The target was large ribosomal subunit protein uL18 from Petrotoga mobilis.

Target sequence: MIKQLDKKALRQKRHLRVRKNVRGTSEKPRLTVFKSQKHIYAQIIDDTKGVTLASASTTQKQLKEKLEKTWDENAAKEVGKLIAEKAKEKGITEIVFDRSGYKYHGKVKALAEAARETGLKF

Starting nanobody (VHH), numbered sequentially along the chain: EVQLVESGGGLVQPGGSLTLSCAASGFTVGDANDAWYRQAPGKKRELVAGVAGNGMLVYMDSVKGRFTISRDNAKNSVYLQMNSLRAEDTAVYYCAALLLDDDSKQYWGQGTLVTVSS

Co-folded model of the target and the binder:
Amino acid sequence: MIKQLDKKALRQKRHLRVRKNVRGTSEKPRLTVFKSQKHIYAQIIDDTKGVTLASASTTQKQLKEKLEKTWDENAAKEVGKLIAEKAKEKGITEIVFDRSGYKYHGKVKALAEAARETGLKF
Amino acid sequence: EVQLVESGGGLVQPGGSLTLSCAASGFTVGDANDAWYRQAPGKKRELVAGVAGNGMLVYMDSVKGRFTISRDNAKNSVYLQMNSLRAEDTAVYYCAALLLDDDSKQYWGQGTLVTVSS
């Protein structure tokens, strides 16, 4: 009873703590990222309405034709620049950055810094 | 040891439905970006659908509205619900996971064949 129950209770606590709750609004929507083997994706999401306000990815023609590699840090910078440009076209200047569980370094950092340099505030 | 085991492939008529399952071991699916890829004969492997740890969803354009990726943390499994199947969806489907703390390595299942044919 004793040691097995302690282990089980600790496991349940870890499950409850793992959920990260970065949430955006219409005024300050959420910029989130997804990395696949060959591509990098970014979306700006209004969590109050459940809609994607803007998206950019290395699968889109304007980036695919520009990039030799679609999965490196340079590609991440270009996605960050593009998502920020699309956000500004829609009047979005402030966002909440959701690193999507990734550590803030490498491609995720490159994407975020490029978005910031292109004018998004976060 | 990380393992991904797909199941649910088979022969189905156009317009039909299938559910693919991917049972994971050696990691928690909620701590990964999970995805389904497919490879048709003579074509490069392509992302079909993905779900990030934070719930972000991506779909290839041709499957939007027909396919749904989902994750069941209790069963440590990832699913692909495929509706309104077309001949073009014929491929070997692979479950894949990129662990969030290991950007350098993506894990793959062995694949499950889906054939859409009259």

All structures and outcomes described here were predicted by computation, and none was measured in an experiment.

## Trial 1: D101S

The CDR3 mutation D101S was predicted to leave binding essentially unchanged. Neither aspartate nor serine kept a steady contact with the target, so the charge there appeared to matter little. The starting design remained the parent sequence, on which the next mutation was made.

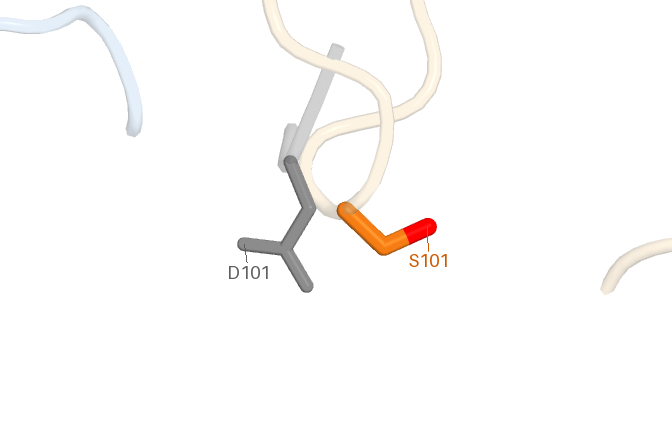
D101S with the old binder overlaid on the new pose, the old side chain gray and the new one orange; target residues, blue in other close-ups, are too distant to be drawn. Each close-up shows one of several predicted models, with close polar atoms joined by dashes; a bond that most other predictions lack is treated as absent in the text.

## Trial 2: V51L

V51L, in CDR2, was computed to be favorable. Leucine, like valine, only grazed target Phe34, but binder Leu47 now packed against that ring and binder Leu98 against target Tyr102. The benefit may therefore have come indirectly, through the seating of other residues. This variant became the parent sequence.

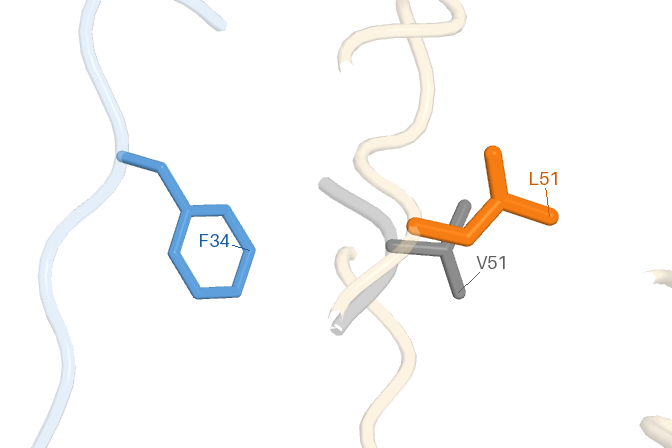
V51L beside target Phe34.

## Trial 3: G50Y and D103I

Together, G50Y in CDR2 and D103I in CDR3 were predicted to impair binding severely. Binder Gly50 had lain at the edge of target Phe34, and binder Asp103 had formed a salt bridge with target Lys35. The nanobody now adopted a different pose. Its Tyr50 hydrogen-bonded to target Arg30 and Asp47 and lay against target Asp47 and Gly50, while its Ile103 met target Tyr41, Gln43 and Ser55 through Ser57. Crowding near Phe34 or loss of the charge pair could have been responsible, and neither mutation was kept.

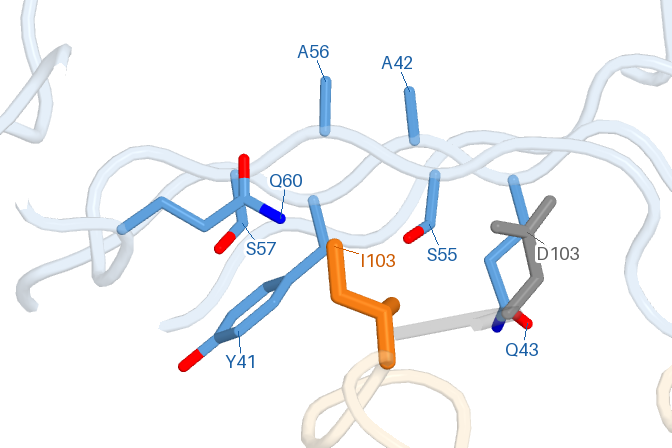
D103I with the old binder overlaid on the new pose, among target residues including Tyr41, Gln43 and Ser55 through Ser57.

## Trial 4: N54D

The CDR2 mutation N54D was expected to reduce affinity sharply. Binder Asn54 had hydrogen-bonded to target Thr32, Asp98 and Ser100, whereas the variant could not be placed reliably. Aspartate has nearly the same shape but lacks the amide's hydrogen-bond donor, and its charge would plausibly repel Asp98. Asparagine was retained.

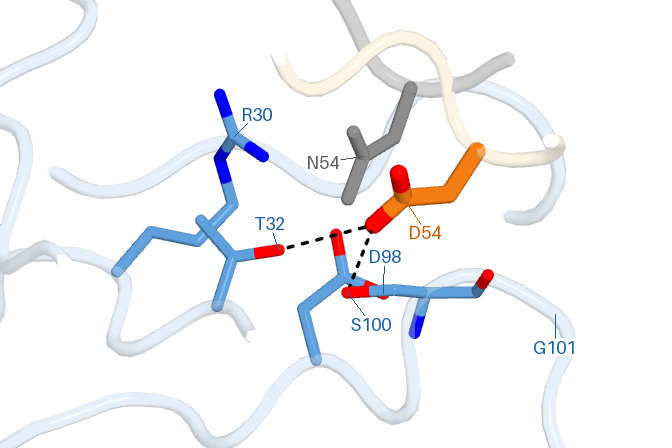
N54D with target Arg30, Thr32, Asp98, Ser100 and Gly101.

## Trial 5: N33T and V58W

Pairing N33T in CDR1 with V58W in CDR2 was computed to be highly unfavorable. In the parent sequence, Asn33 hydrogen-bonded to target Tyr102 and the backbone of target Ser100, and Val58 rested against target Phe34 and Tyr41. The variant had no dependable binding geometry. Threonine may have been too short for those bonds, or tryptophan too large for that surface, but the effects could not be separated. Both mutations were dropped.

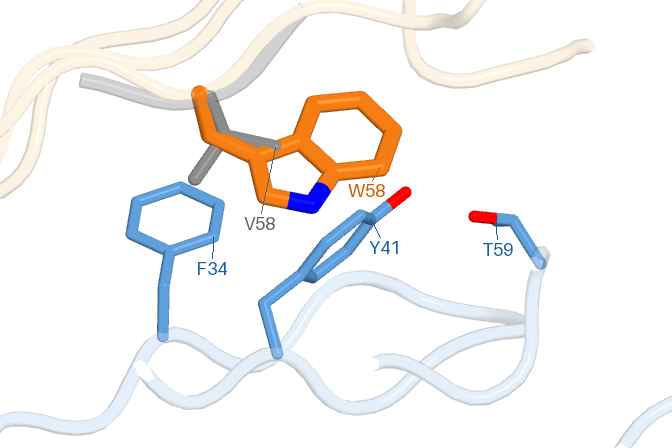
V58W overlaid on the earlier design's pose, with target Phe34, Tyr41 and Thr59.

## Trial 6: Q106R

In CDR3, Q106R was predicted to improve binding. Glutamine had made no lasting contact, while arginine hydrogen-bonded to the backbone of target Lys35 and packed against target Ser36. Its longer side chain, tipped with donors suited to a backbone carbonyl, probably reached a surface that glutamine could not. Q106R joined V51L in the parent sequence.

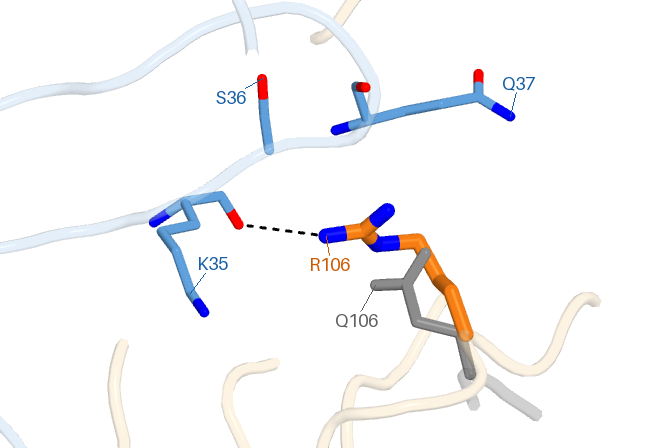
Q106R with target Lys35, Ser36 and Gln37.

## Trial 7: N54Q

N54Q lengthened the CDR2 amide and was expected to reduce affinity. The hydrogen bonds to target Thr32, Asp98 and Ser100 gave way to one with the backbone of target Val22 and another from the glutamine's own backbone to target Arg30. Binder Asn33 gained packing against target Tyr102. The extra methylene seemingly carried the amide past its original partners, and the mutation was not kept.

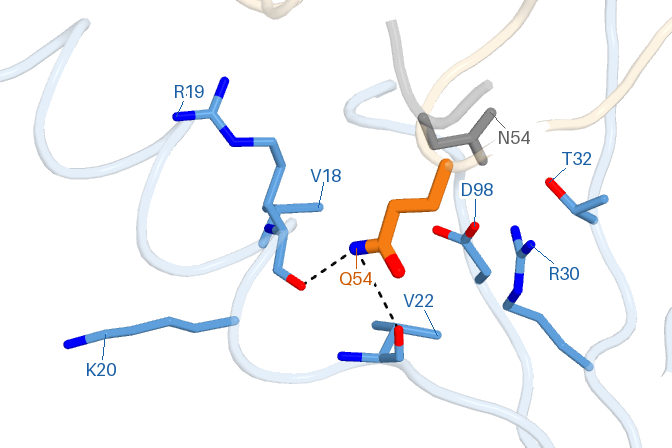
N54Q among target residues including Val22, Arg30, Thr32 and Asp98.

## Trial 8: V58L

The conservative CDR2 mutation V58L was computed to be unfavorable. Both side chains packed against target Phe34 and Tyr41, so the contacts did not explain the difference. Compact, beta-branched valine may simply have fitted those rings better, and it stayed in the parent sequence.

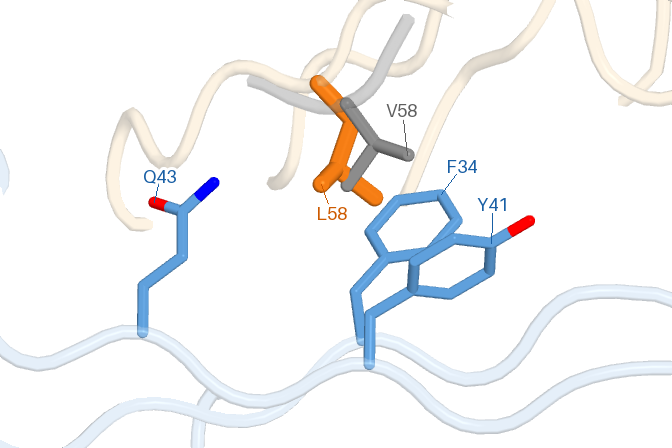
V58L with target Phe34, Tyr41 and Gln43.

## Trial 9: A35Y

A35Y, in CDR1, was predicted to impair binding. Alanine had only brushed target Phe34, whereas tyrosine packed against target Phe34 and Ser36 and hydrogen-bonded to the backbone of target Lys35. The added contacts did not account for the result, though fitting a large ring here may have cost more than they returned. Alanine was retained.

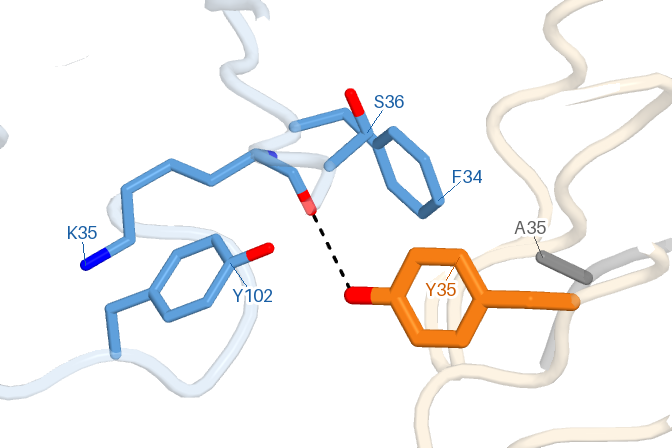
A35Y with target Phe34, Lys35, Ser36 and Tyr102.

## Trial 10: N54W

Placing tryptophan in CDR2 through N54W was expected to reduce affinity greatly. The indole lay against target Arg23, Arg30 and Asp47, and binder Asn33 gained packing with target Tyr102, but the hydrogen bonds to target Thr32, Asp98 and Ser100 were gone. Taken with N54D and N54Q, this suggested that the polar site needed both the length and the neutral amide of asparagine. The parent sequence was unchanged.

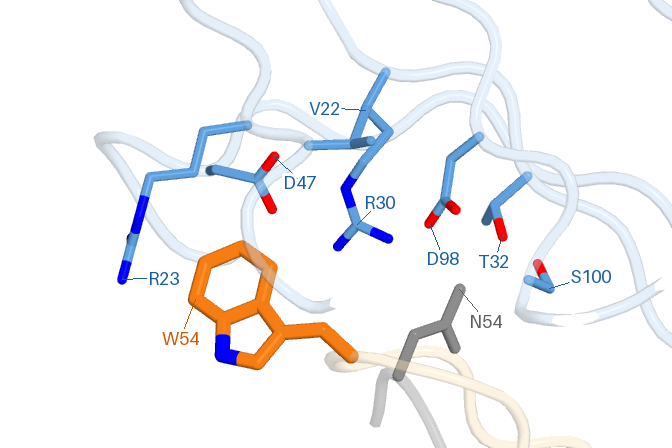
N54W among target residues including Arg23, Arg30, Asp47 and Asp98.

## Trial 11: D34N and L51D

The combination of D34N in CDR1 and L51D in CDR2 was expected to enhance affinity. Both positions were only marginally in contact with target Phe34, before and after. Elsewhere, binder Asn33 gained packing against target Tyr102, and the backbone of binder Asn54 gained a hydrogen bond to target Arg30. Packing was lost between binder Ala52 and target Phe34, and between binder Asn54 and target Ser100. The mutations may have adjusted how the loops sat, though neither could be credited alone. Both entered the parent sequence alongside Q106R.

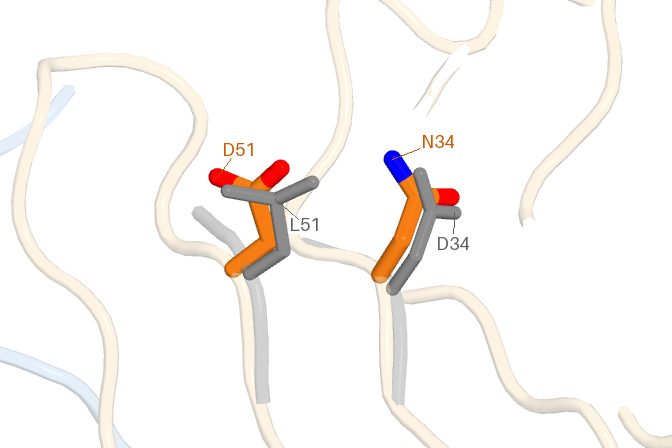
D34N and L51D, with no target residue near enough to be drawn.

## Trial 12: G50L

G50L, in CDR2, was computed to be strongly unfavorable. Glycine had made only glancing contact with target Phe34, and with leucine no reliable pose emerged. A lack of room for a bulky side chain would fit both this result and the altered pose of the earlier variant containing G50Y. Glycine was kept.

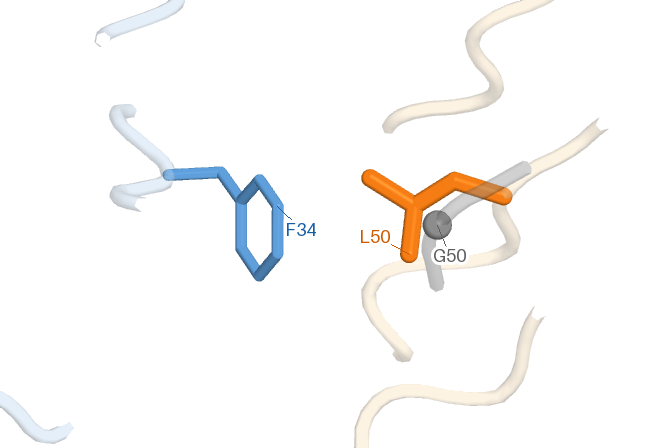
G50L beside target Phe34.

## Trial 13: D51V

Restoring the starting CDR2 residue with D51V was predicted to impair binding. Either side chain only skimmed target Phe34. However, binder Leu47 lost its packing with that ring, binder Arg106 lost its packing with target Gln37, and the backbone of binder Asn54 no longer bonded to target Arg30. A new salt bridge from binder Asp31 to target Arg19 and renewed packing of Asn54 against target Ser100 apparently did not compensate. Valine had now trailed both leucine and aspartate, in different backgrounds, which suggested an effect on loop shape. Asp51 stayed in the parent sequence.

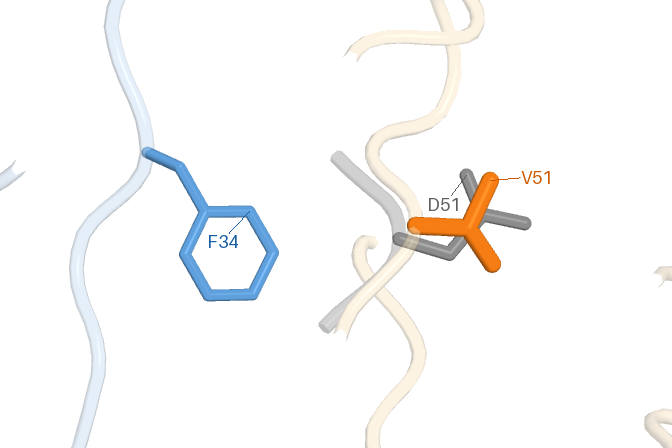
D51V beside target Phe34.

## Trial 14: R106S

Shortening the CDR3 arginine with R106S was expected to reduce affinity. In this parent sequence Arg106 lay against target Ser36 and Gln37, whereas serine held no steady contact. Binder Asp103 also lost its packing with target Tyr102. As with Q106R, reach appeared to matter, and arginine was retained.

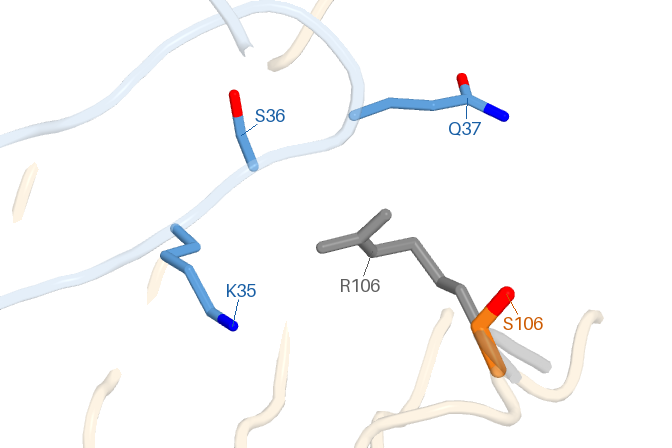
R106S with target Lys35, Ser36 and Gln37.

## Trial 15: A35W

The CDR1 mutation A35W was predicted to impair binding severely. Tryptophan packed against target Phe34, which alanine had scarcely reached, and binder Ala52 regained contact with that ring. Yet binder Tyr37 lost both its packing with target Gln37 and its hydrogen bond to that residue's backbone, and binder Asn33 stopped packing against target Tyr102. Together with A35Y, this suggested that bulk here strained the surrounding fit, more so with the larger ring. The mutation was discarded.

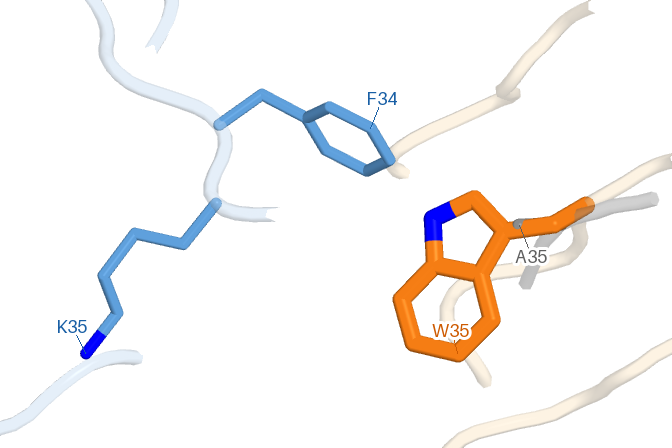
A35W with target Phe34 and Lys35.

## Trial 16: G30W and N33M

Made together in CDR1, G30W and N33M were computed to be highly unfavorable. The backbone of binder Gly30 had hydrogen-bonded to target Arg19, while binder Asn33 had packed against target Phe34 and Tyr102 and hydrogen-bonded to the latter. The variant's position on the target was uncertain. Tryptophan may have distorted the loop, or methionine may have failed to replace the polar bond. Neither mutation was carried forward.

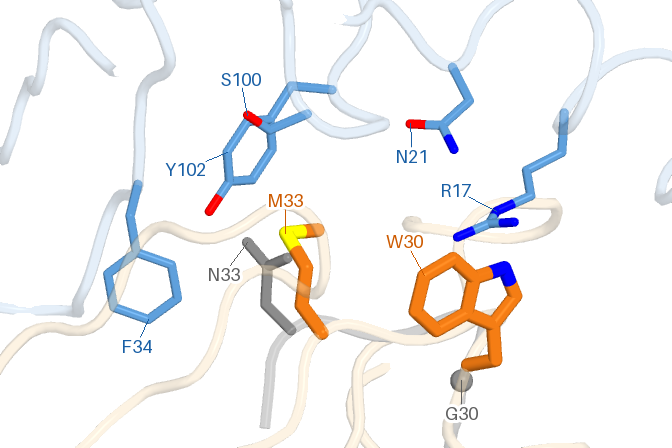
G30W and N33M with target Arg17, Asn21, Phe34, Ser100 and Tyr102.

## The resulting design

The best design was the variant from trial 11, which differed from the start by D34N, V51D and Q106R. Together these mutations were predicted to improve binding greatly, and the interface was modelled with confidence.

Final sequence: EVQLVESGGGLVQPGGSLTLSCAASGFTVGDANNAWYRQAPGKKRELVAGDAGNGMLVYMDSVKGRFTISRDNAKNSVYLQMNSLRAEDTAVYYCAALLLDDDSKRYWGQGTLVTVSS

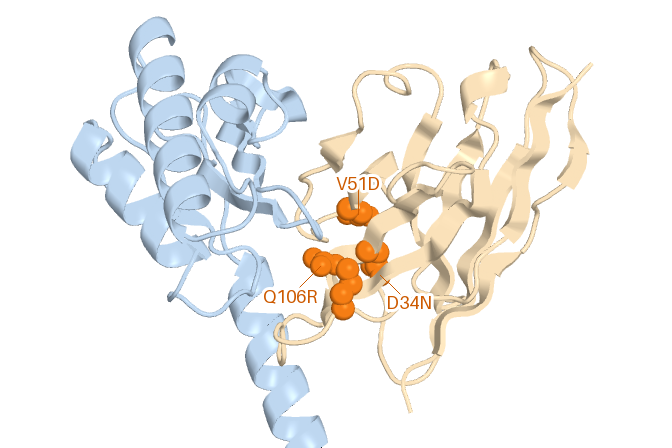
The whole final complex, with the target pale blue, the binder pale orange and the side chains that differ from the start as orange spheres.

## What this target wants from a binder

The predictions favored moderately sized hydrophobic side chains over target Phe34 and Tyr41. Binder Leu47, Met56 and Val58 supplied them, with Met56 spanning the target strands and the backbone of binder Leu57 bonding to target Gln43. Beside this patch they favored asparagine at binder position 54, facing target Thr32, Asp98 and Ser100, where every replacement tried was computed to be unfavorable. They also favored a long arginine at position 106, which joined framework Tyr37 and Trp108 around target Gln37.

Further modelled contacts linked binder Gly30 to target Arg19, binder Asn33 to target Phe34 and Tyr102, binder Leu100 to target Gly101, and binder Asp103 to target Lys35. None of these binder residues was mutated alone, so their individual importance remained uncertain. Asn34 with Asp51 was the preferred pairing in the binder, probably for indirect reasons.

The predictions argued against bulky side chains at binder positions 35 and 50, valine at 51, and enlarging Val58. Small residues near target Phe34 were not simply gaps to fill, and added contact there came with weaker predicted binding.